The target is bacterial guanylate kinase.

Target sequence: MSKLVLIVGPSGSGKGTVIEELKKRHPEFVYPVSCTTRAPREGEIPGTTYSYISEEDFKKGIESGEFLEWAEVHKQSYYGTLKKPILEALESGKTVVREVDIQGFKSIKNIFLKEQLLSIFLISSLDELKARILHRGPMSDEELARRMQSATNEMNESVLCDFKVKSPQGKIKEITDEVEKIILS

Starting minibinder: RPLTDADLEFDAENDEVAEARLRDLRRRLAALDPGDRAPVANGERILRRFMVIVLLARHARAQR

Predicted starting complex, target first:
């Protein structure tokens, strides 16, 4: 049975890295590209990293129901998941794999029948998430506290997902092995 | 009894109806002879289309 597989977790949990490893192993799965209204950054490839569209076109897509889920980030940019590529892949009998945060998962969760959706939460310890956050550079104690509270809240909501997979630093192949086993089971 | 396109005629706005229809379609598909490839393949196509119809209805409700 074709399924939408959601890799769920907070920023820094390794979702994107697992997705990139899965792409190597399973190029036959479909990996939908997010739409965004922000400009491409250096090293990003239109159509591969994101689909870059205007804010006007994004808002038209919202009004016409083209997005499965969407959000405005920092009152600056929109990000969204187009519905049509996912539906076409599922109707063709293909497995679709997508990363989302817990809010994106909650937006999607009740739209799909249980048999169509497989959710896998990547669990990291708070110490590991803190280390990953600080690796990007120093920040104020207040900003770190806000980020750690957000991560704690997301980890507490991991119970909403079908599976939880531990995501320790430096173990990408082992983490992906477990994720792959769940997808293929 | 093989699945047909008539099985796609149901009240997709009603979750209880859709869930009951899903259980029926899965049971009928599982009861087919796996060696009888054409009815199985057609039943799988119908089940996939059924799930897209339900998803579209649920998404439309969530947008209202």
């Amino acid at each position: 049975m074709s399924k939408l597989v959601l890799i769920v977790g907070p920023s820094g949990s390794g979702k994107g890295t697992v997705i990139e490893e899965l792409k190597k192993r399973h190029p036959e799965f479909v990996y939908p590209v997010s739409c965004t209204t922000r400009a491409p950054r250096e090293g990003e490839i239109p159509g591969t990293t994101y689909s870059y569209i205007s804010e006007e076109d994004f808002k038209k897509g919202i009004e016409s129901g083209e997005f499965l889920e969407w959000a405005e980030v920092h009152k600056q940019s929109y990000y969204g998941t187009l519905k049509k590529p996912i539906l076409e892949a599922l109707e063709s009998g293909k497995t679709v794999v997508r990363e989302v945060d817990i809010q994106g998962f909650k937006s999607i969760k009740n739209i799909f029948l249980k048999e169509q959706l497989l959710s896998i939460f990547l669990i990291s310890s708070l110490d590991e998430l803190k280390a990953r956050i600080l690796h990007r550079g120093p920040m104020s104690d207040e900003e770190l506290a806000r980020r750690m509270q957000s991560a704690t809240n997301e980890m507490n909501e991991s119970v909403l997902c079908d599976f939880k997979v531990k995501s320790p630093q430096g173990k990408i192949k082992e983490i992906t092995d477990e994720v792959e086993k769940i997808i293929l089971s | 009894r093989p699945l047909t396109d008539a099985d796609l005629e149901f009240d997709a706005e009603n979750d209880e109806v859709a869930e009951a229809r899903l259980r029926d379609l899965r049971r009928r598909l599982a009861a087919l002879d796996p060696g009888d490839r054409a009815p199985v393949a057609n039943g799988e196509r119908i089940l996939r289309r059924f799930m897209v119809i339900v998803l579209l209805a649920r998404h439309a409700r969530a947008q209202r």

All structures and effects on binding described here come from computational predictions, not measurements.

## Round 1: positions 26 and 58

The binder takes Arg26→Tyr and Arg58→Glu. Arg26 grazes target Glu115, while Arg58 rests against target Ile111 and Leu113 and hydrogen-bonds to the backbone of Phe112. The variant's predicted affinity is far lower than that of the starting design, which remains the current lead. No reliable bound arrangement emerges. Glutamate cannot donate arginine's hydrogen bond, a plausible cause, though the two changes are not separated here.

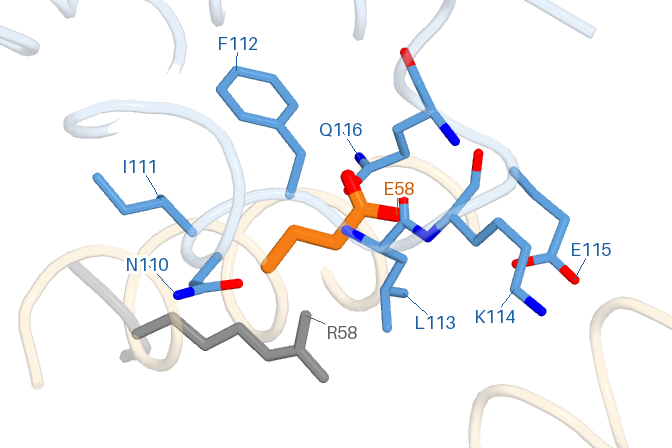
Arg58→Glu overlaid on the earlier pose, with the old side chain gray, the new one orange and target residues Asn110 to Gln116 blue. These views use one predicted model apiece and draw its polar contacts as dashes; the description keeps to bonds found in a majority of the models.

## Round 2: positions 49 and 58

Arg49→Ala accompanies Arg58→Glu. Binder Arg49 forms a salt bridge with target Glu91, and Arg58 lies along target Ile111 to Leu113. The short version is that much worse binding is predicted. The variant cannot be placed with confidence, perhaps because it gives up two polar anchors at once.

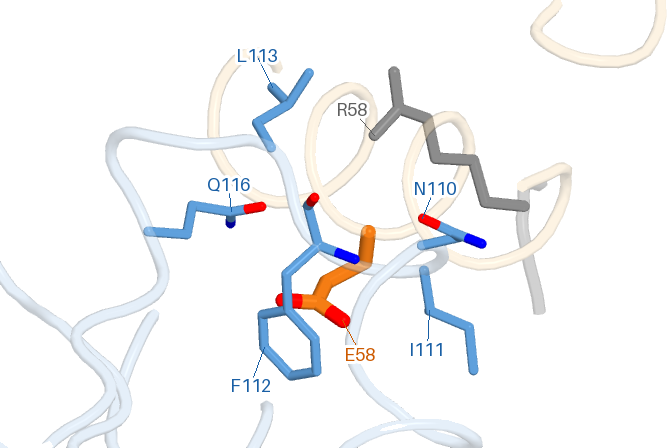
Arg58→Glu overlaid on the earlier pose, beside target Ile111, Phe112 and Leu113.

## Round 3: position 48

Arg48→Lys alters a binder residue that lies against target Glu91, Ser92 and Gly93 and hydrogen-bonds to the Glu91 backbone. Swapping in lysine is expected to leave a far weaker binder. No convincing complex forms although the charge is kept, suggesting that arginine's reach and flat guanidinium group matter.

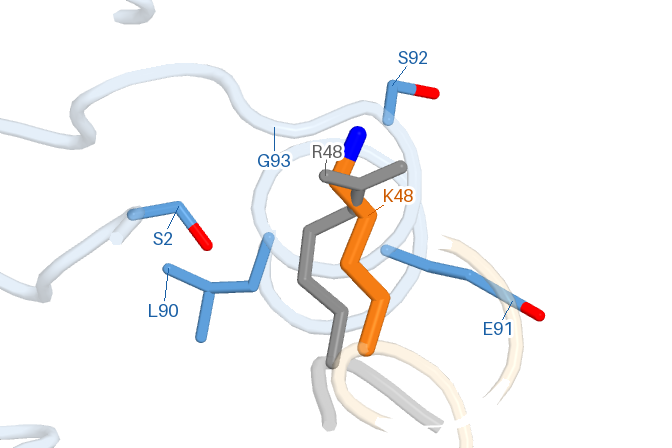
Arg48→Lys with target Glu91, Ser92 and Gly93.

## Round 4: position 49

Arg49→Leu replaces the binder's salt-bridge partner for target Glu91. With leucine in place, predicted binding falls sharply. The binder's placement becomes uncertain, probably because a hydrocarbon side chain offers the carboxylate neither charge nor hydrogen bonds.

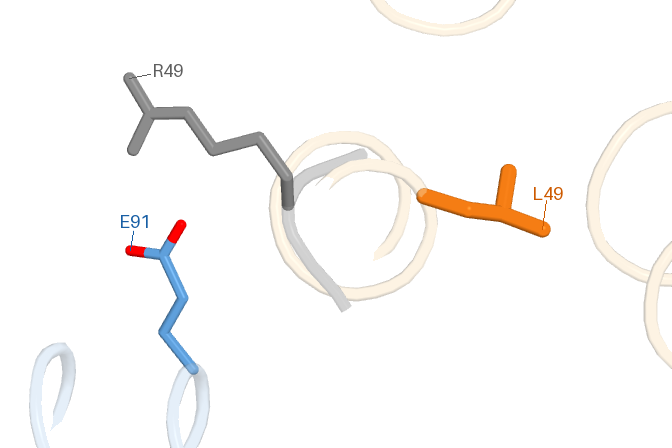
Arg49→Leu overlaid on the earlier pose, beside target Glu91.

## Round 5: position 26

Arg26→Lys sits in the binder's first helix, where arginine only brushes target Glu115. Predicted affinity is improved, and this variant becomes the current lead. Lys26 makes a salt bridge with Glu115, and binder Arg58 gains a hydrogen bond to the backbone of target Asn110. The shorter side chain may position its charge better for the carboxylate.

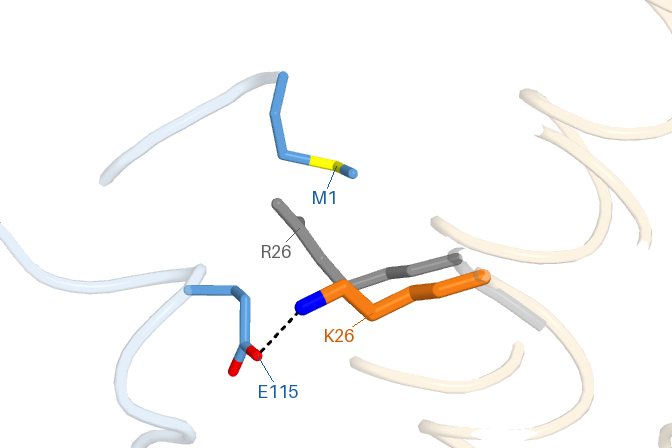
Arg26→Lys with target Met1 and Glu115.

## Round 6: positions 48 and 58

Arg48→Pro and Arg58→Asn both fall in the binder's second helix. Each arginine hydrogen-bonds to the target backbone, Arg48 at Glu91 and Arg58 at Asn110 and Phe112. Under these changes, computed affinity goes down steeply. There is no trustworthy complex to inspect. Proline probably disturbs the helix and asparagine may lack reach, so either could be responsible.

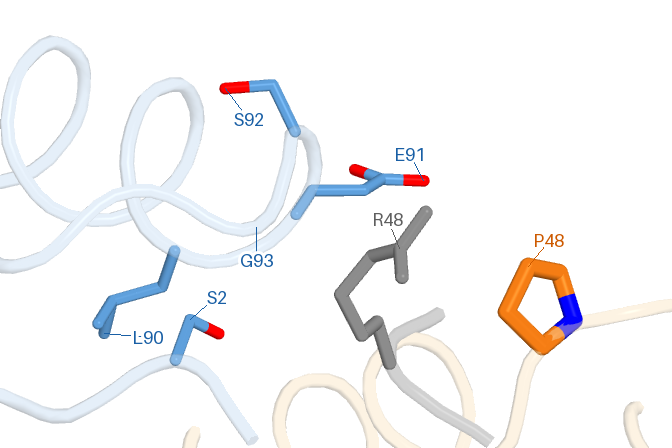
Arg48→Pro overlaid on the earlier pose, beside target Glu91, Ser92 and Gly93.

## Round 7: position 58

Arg58→Val replaces the binder side chain that touches target Ile111 and bonds to the backbone on either side of it. Modelled affinity appears far lower than the current lead's. The variant finds no well-defined binding position. Valine's side chain cannot hydrogen-bond and its branching suits helices poorly, both likely handicaps.

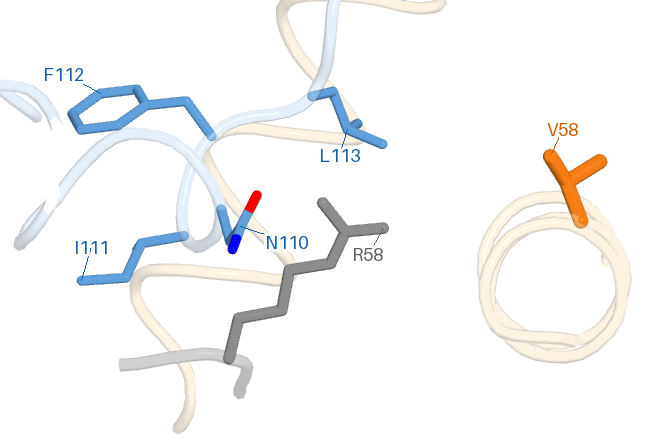
Arg58→Val overlaid on the earlier pose, beside target Asn110 to Leu113.

## Round 8: position 58

Arg58→Asn now comes alone, at the same contact with target Asn110, Ile111 and Phe112. In short, the prediction is much worse binding. Again no dependable complex results. Polarity alone seems insufficient, and the site probably needs arginine's length or positive charge, which suits carbonyls exposed at the end of a target helix.

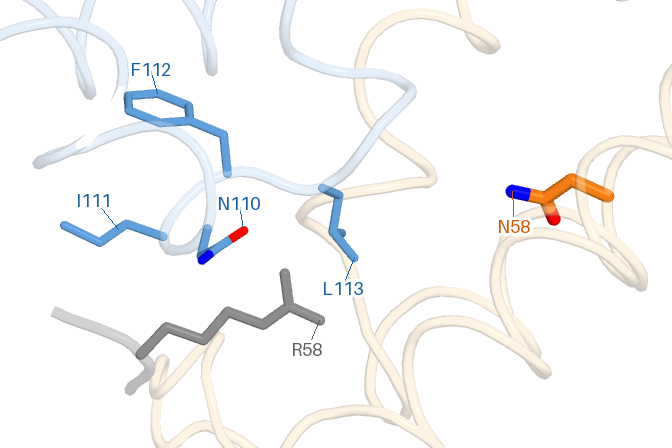
Arg58→Asn overlaid on the earlier pose, beside target Asn110 to Leu113.

## Round 9: position 55

Leu55→Ala changes a second-helix binder residue that meets the target's hydrophobic Leu87, Ile111 and Phe112. Swapping in alanine is predicted to give a far stronger binder, and it becomes the current lead. Ala55 keeps only the Phe112 contact, and hydrogen bonds from binder Met51 to target Gln116 and binder Arg58 to target Asn110 disappear. These losses do not explain the gain. Possibly leucine crowds the patch and alanine lets the helix settle.

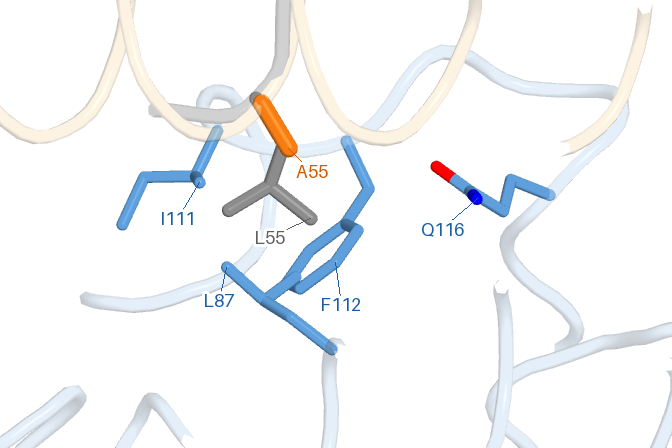
Leu55→Ala with target Leu87, Ile111 and Phe112.

## Round 10: position 56

Leu56→Ser replaces a binder leucine that leans on target Lys83 and Leu87. With serine in place, predicted binding stays about level, and the change is not kept. Ser56 merely skims Leu87, which implies that hydrophobic bulk here contributes little.

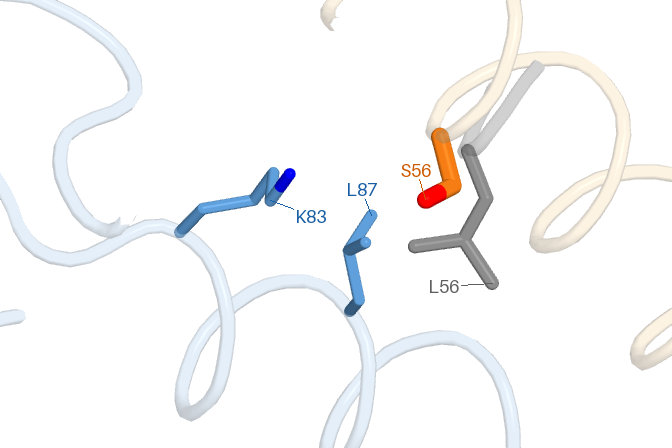
Leu56→Ser with target Lys83 and Leu87.

## Round 11: position 48

Arg48→Lys returns, now in a binder carrying Lys26 and Ala55. Arginine still covers target Glu91 to Gly93 and bonds to the Glu91 backbone. Predicted affinity is compromised. Lys48 touches Glu91 and Gly93 but loses Ser92 and the hydrogen bond, supporting the idea that this site needs more than positive charge.

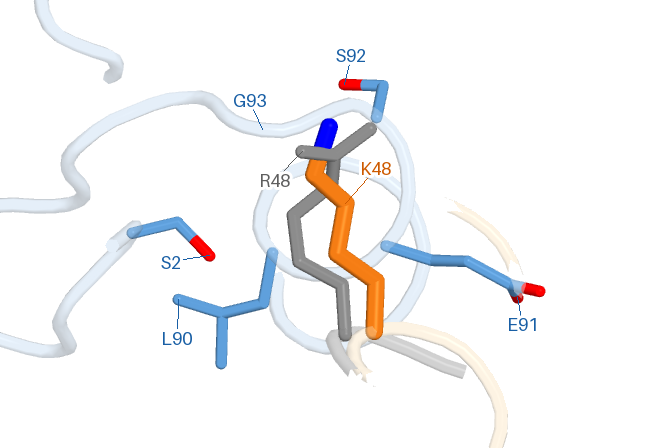
Arg48→Lys beside target Leu90 to Gly93.

## Round 12: position 52

Val52→Asn alters a binder residue nestled against target Leu87 and Glu91. Under this change, modelled affinity goes down. Asn52 still touches Leu87 and hydrogen-bonds to its backbone and to target Gln116, while binder Arg48 loses contact with target Ser92. The new bonds probably do not repay the cost of drawing an amide out of water.

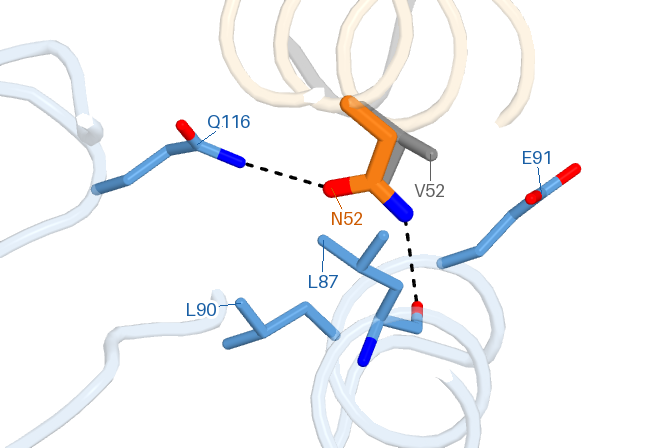
Val52→Asn with target Leu87, Glu91 and Gln116.

## Round 13: positions 26 and 48

The binder takes Lys26→Tyr and Arg48→Asn. Lys26 pairs with target Glu115, and Arg48 holds target Glu91 to Gly93. Computed affinity comes out far below the current lead's. Tyr26 touches target Met1 and Glu115 without a salt bridge. Asn48 still touches Glu91 but hydrogen-bonds to target Ser2 instead. Binder Met51 and Leu56 also lose target Leu113 and Lys83, respectively. Both changes may contribute to loosening the fit.

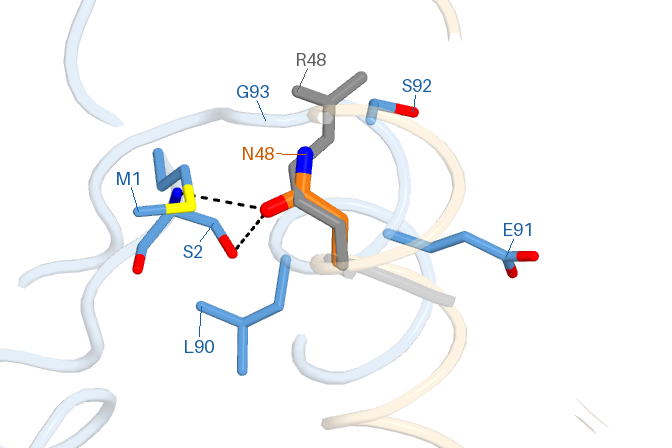
Arg48→Asn with target Met1, Ser2 and Glu91.

## Round 14: positions 18 and 56

Ala18→Val comes with Leu56→Glu. Binder Ala18, in the first helix, has no consistent target contact, while Leu56 meets target Lys83 and Leu87. Put briefly, better binding is predicted, and both changes enter the current lead. Glu56 keeps those contacts and adds a salt bridge to Lys83, while Val18 just reaches target Leu113. The charge pair is a plausible explanation, but neither change is tested alone.

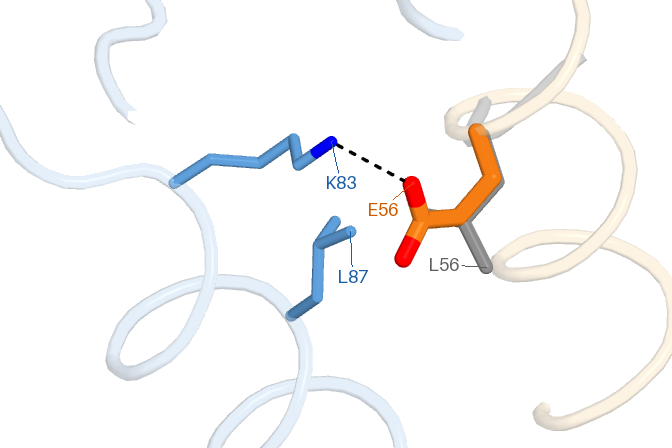
Leu56→Glu with target Lys83 and Leu87.

## Round 15: position 55

Ala55→Gly removes the binder methyl group that touches target Phe112. Swapping in glycine is expected to leave a weaker binder. Gly55 makes only faint contact with target Ile111. Lost packing and a more flexible helix are both likely costs.

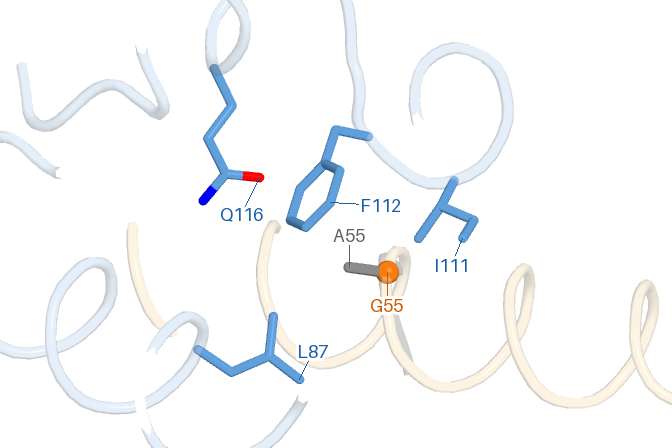
Ala55→Gly with target Leu87, Ile111 and Phe112.

## Round 16: positions 22 and 59

The binder takes Leu22→Tyr and His59→Leu. Leu22 rests on target Leu113 and Glu115. His59 sits among target Gly65, Leu68, Lys83 and Ile111 and hydrogen-bonds to the Phe67 backbone. With both in place, predicted binding falls. Tyr22 keeps the same partners, while Leu59 loses Gly65 and the hydrogen bond. Binder Phe50 gains contact with Leu113, and binder Gln63 bonds to the Phe67 backbone. These additions may fail to offset either histidine's loss or tyrosine's bulk.

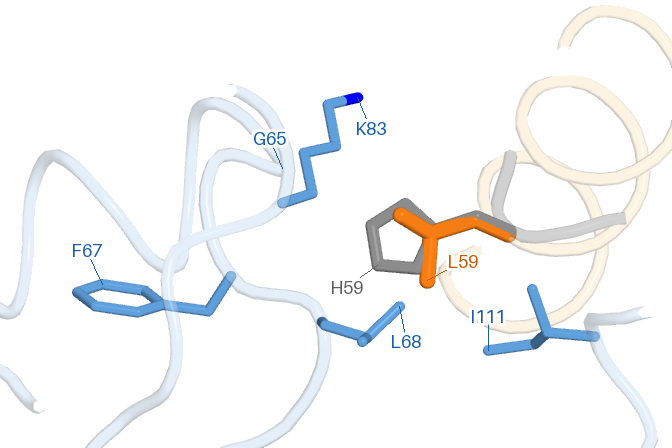
His59→Leu with target Gly65, Phe67, Leu68, Lys83 and Ile111.

## Round 17: position 55

Ala55→Ile enlarges the binder side chain facing target Phe112. Affinity is predicted to be compromised. Ile55 reaches target Leu87, Ile111 and Phe112, as leucine does in the starting design. Since both trail alanine, the space probably accommodates little more than a methyl group comfortably.

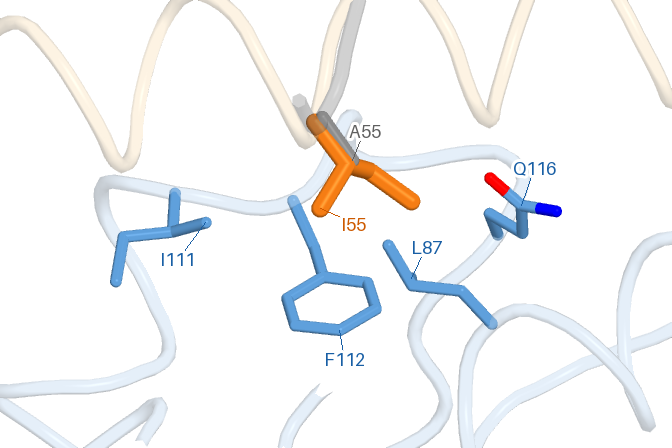
Ala55→Ile with target Leu87, Ile111 and Phe112.

## The final design and the target's preferences

The best design overall comes from round 14. It carries Ala18→Val, Arg26→Lys, Leu55→Ala and Leu56→Glu, has a confidently modelled interface, and is predicted to bind far better than the start.

Final sequence: RPLTDADLEFDAENDEVVEARLRDLKRRLAALDPGDRAPVANGERILRRFMVIVAEARHARAQR

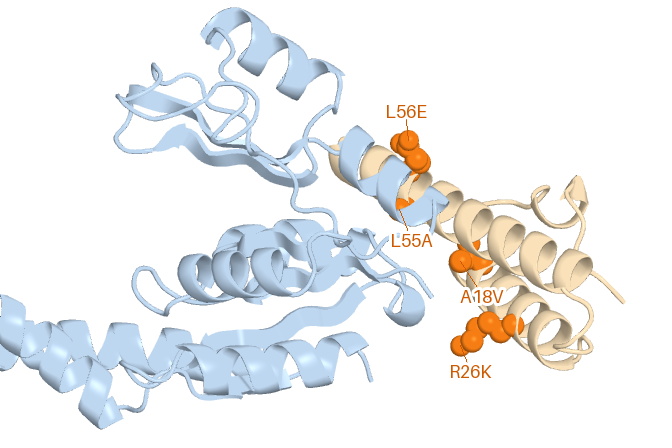
The whole final complex, with the target pale blue, the binder pale orange and side chains that differ from the start as orange spheres.

The predictions favor a second helix with compact nonpolar residues facing the target's hydrophobic patch. Alanine at binder position 55, against target Phe112, gives the largest predicted gain, and valine at 52 outperforms asparagine beside target Leu87. Binder Leu22, Met51 and Val54 cover target Leu113, and binder Leu47 meets target Met1, though none of these four is varied alone.

Around that patch, they favor long, charged binder side chains: Arg48 for the backbone of target Glu91, Arg49 for its carboxylate, and Lys26 for target Glu115. Binder Arg58 is also preferred, although it touches only target Ile111 in the final model and all its replacements precede Ala55. Support for binder Glu56 opposite target Lys83, and binder His59 at the target's Phe67 backbone, comes only from paired changes.

The predictions argue against replacing these arginines, even with lysine at 48, and against glycine or bulky residues at 55. Extra contacts or hydrogen bonds do not by themselves raise predicted affinity: side-chain size and chemistry have to suit the site.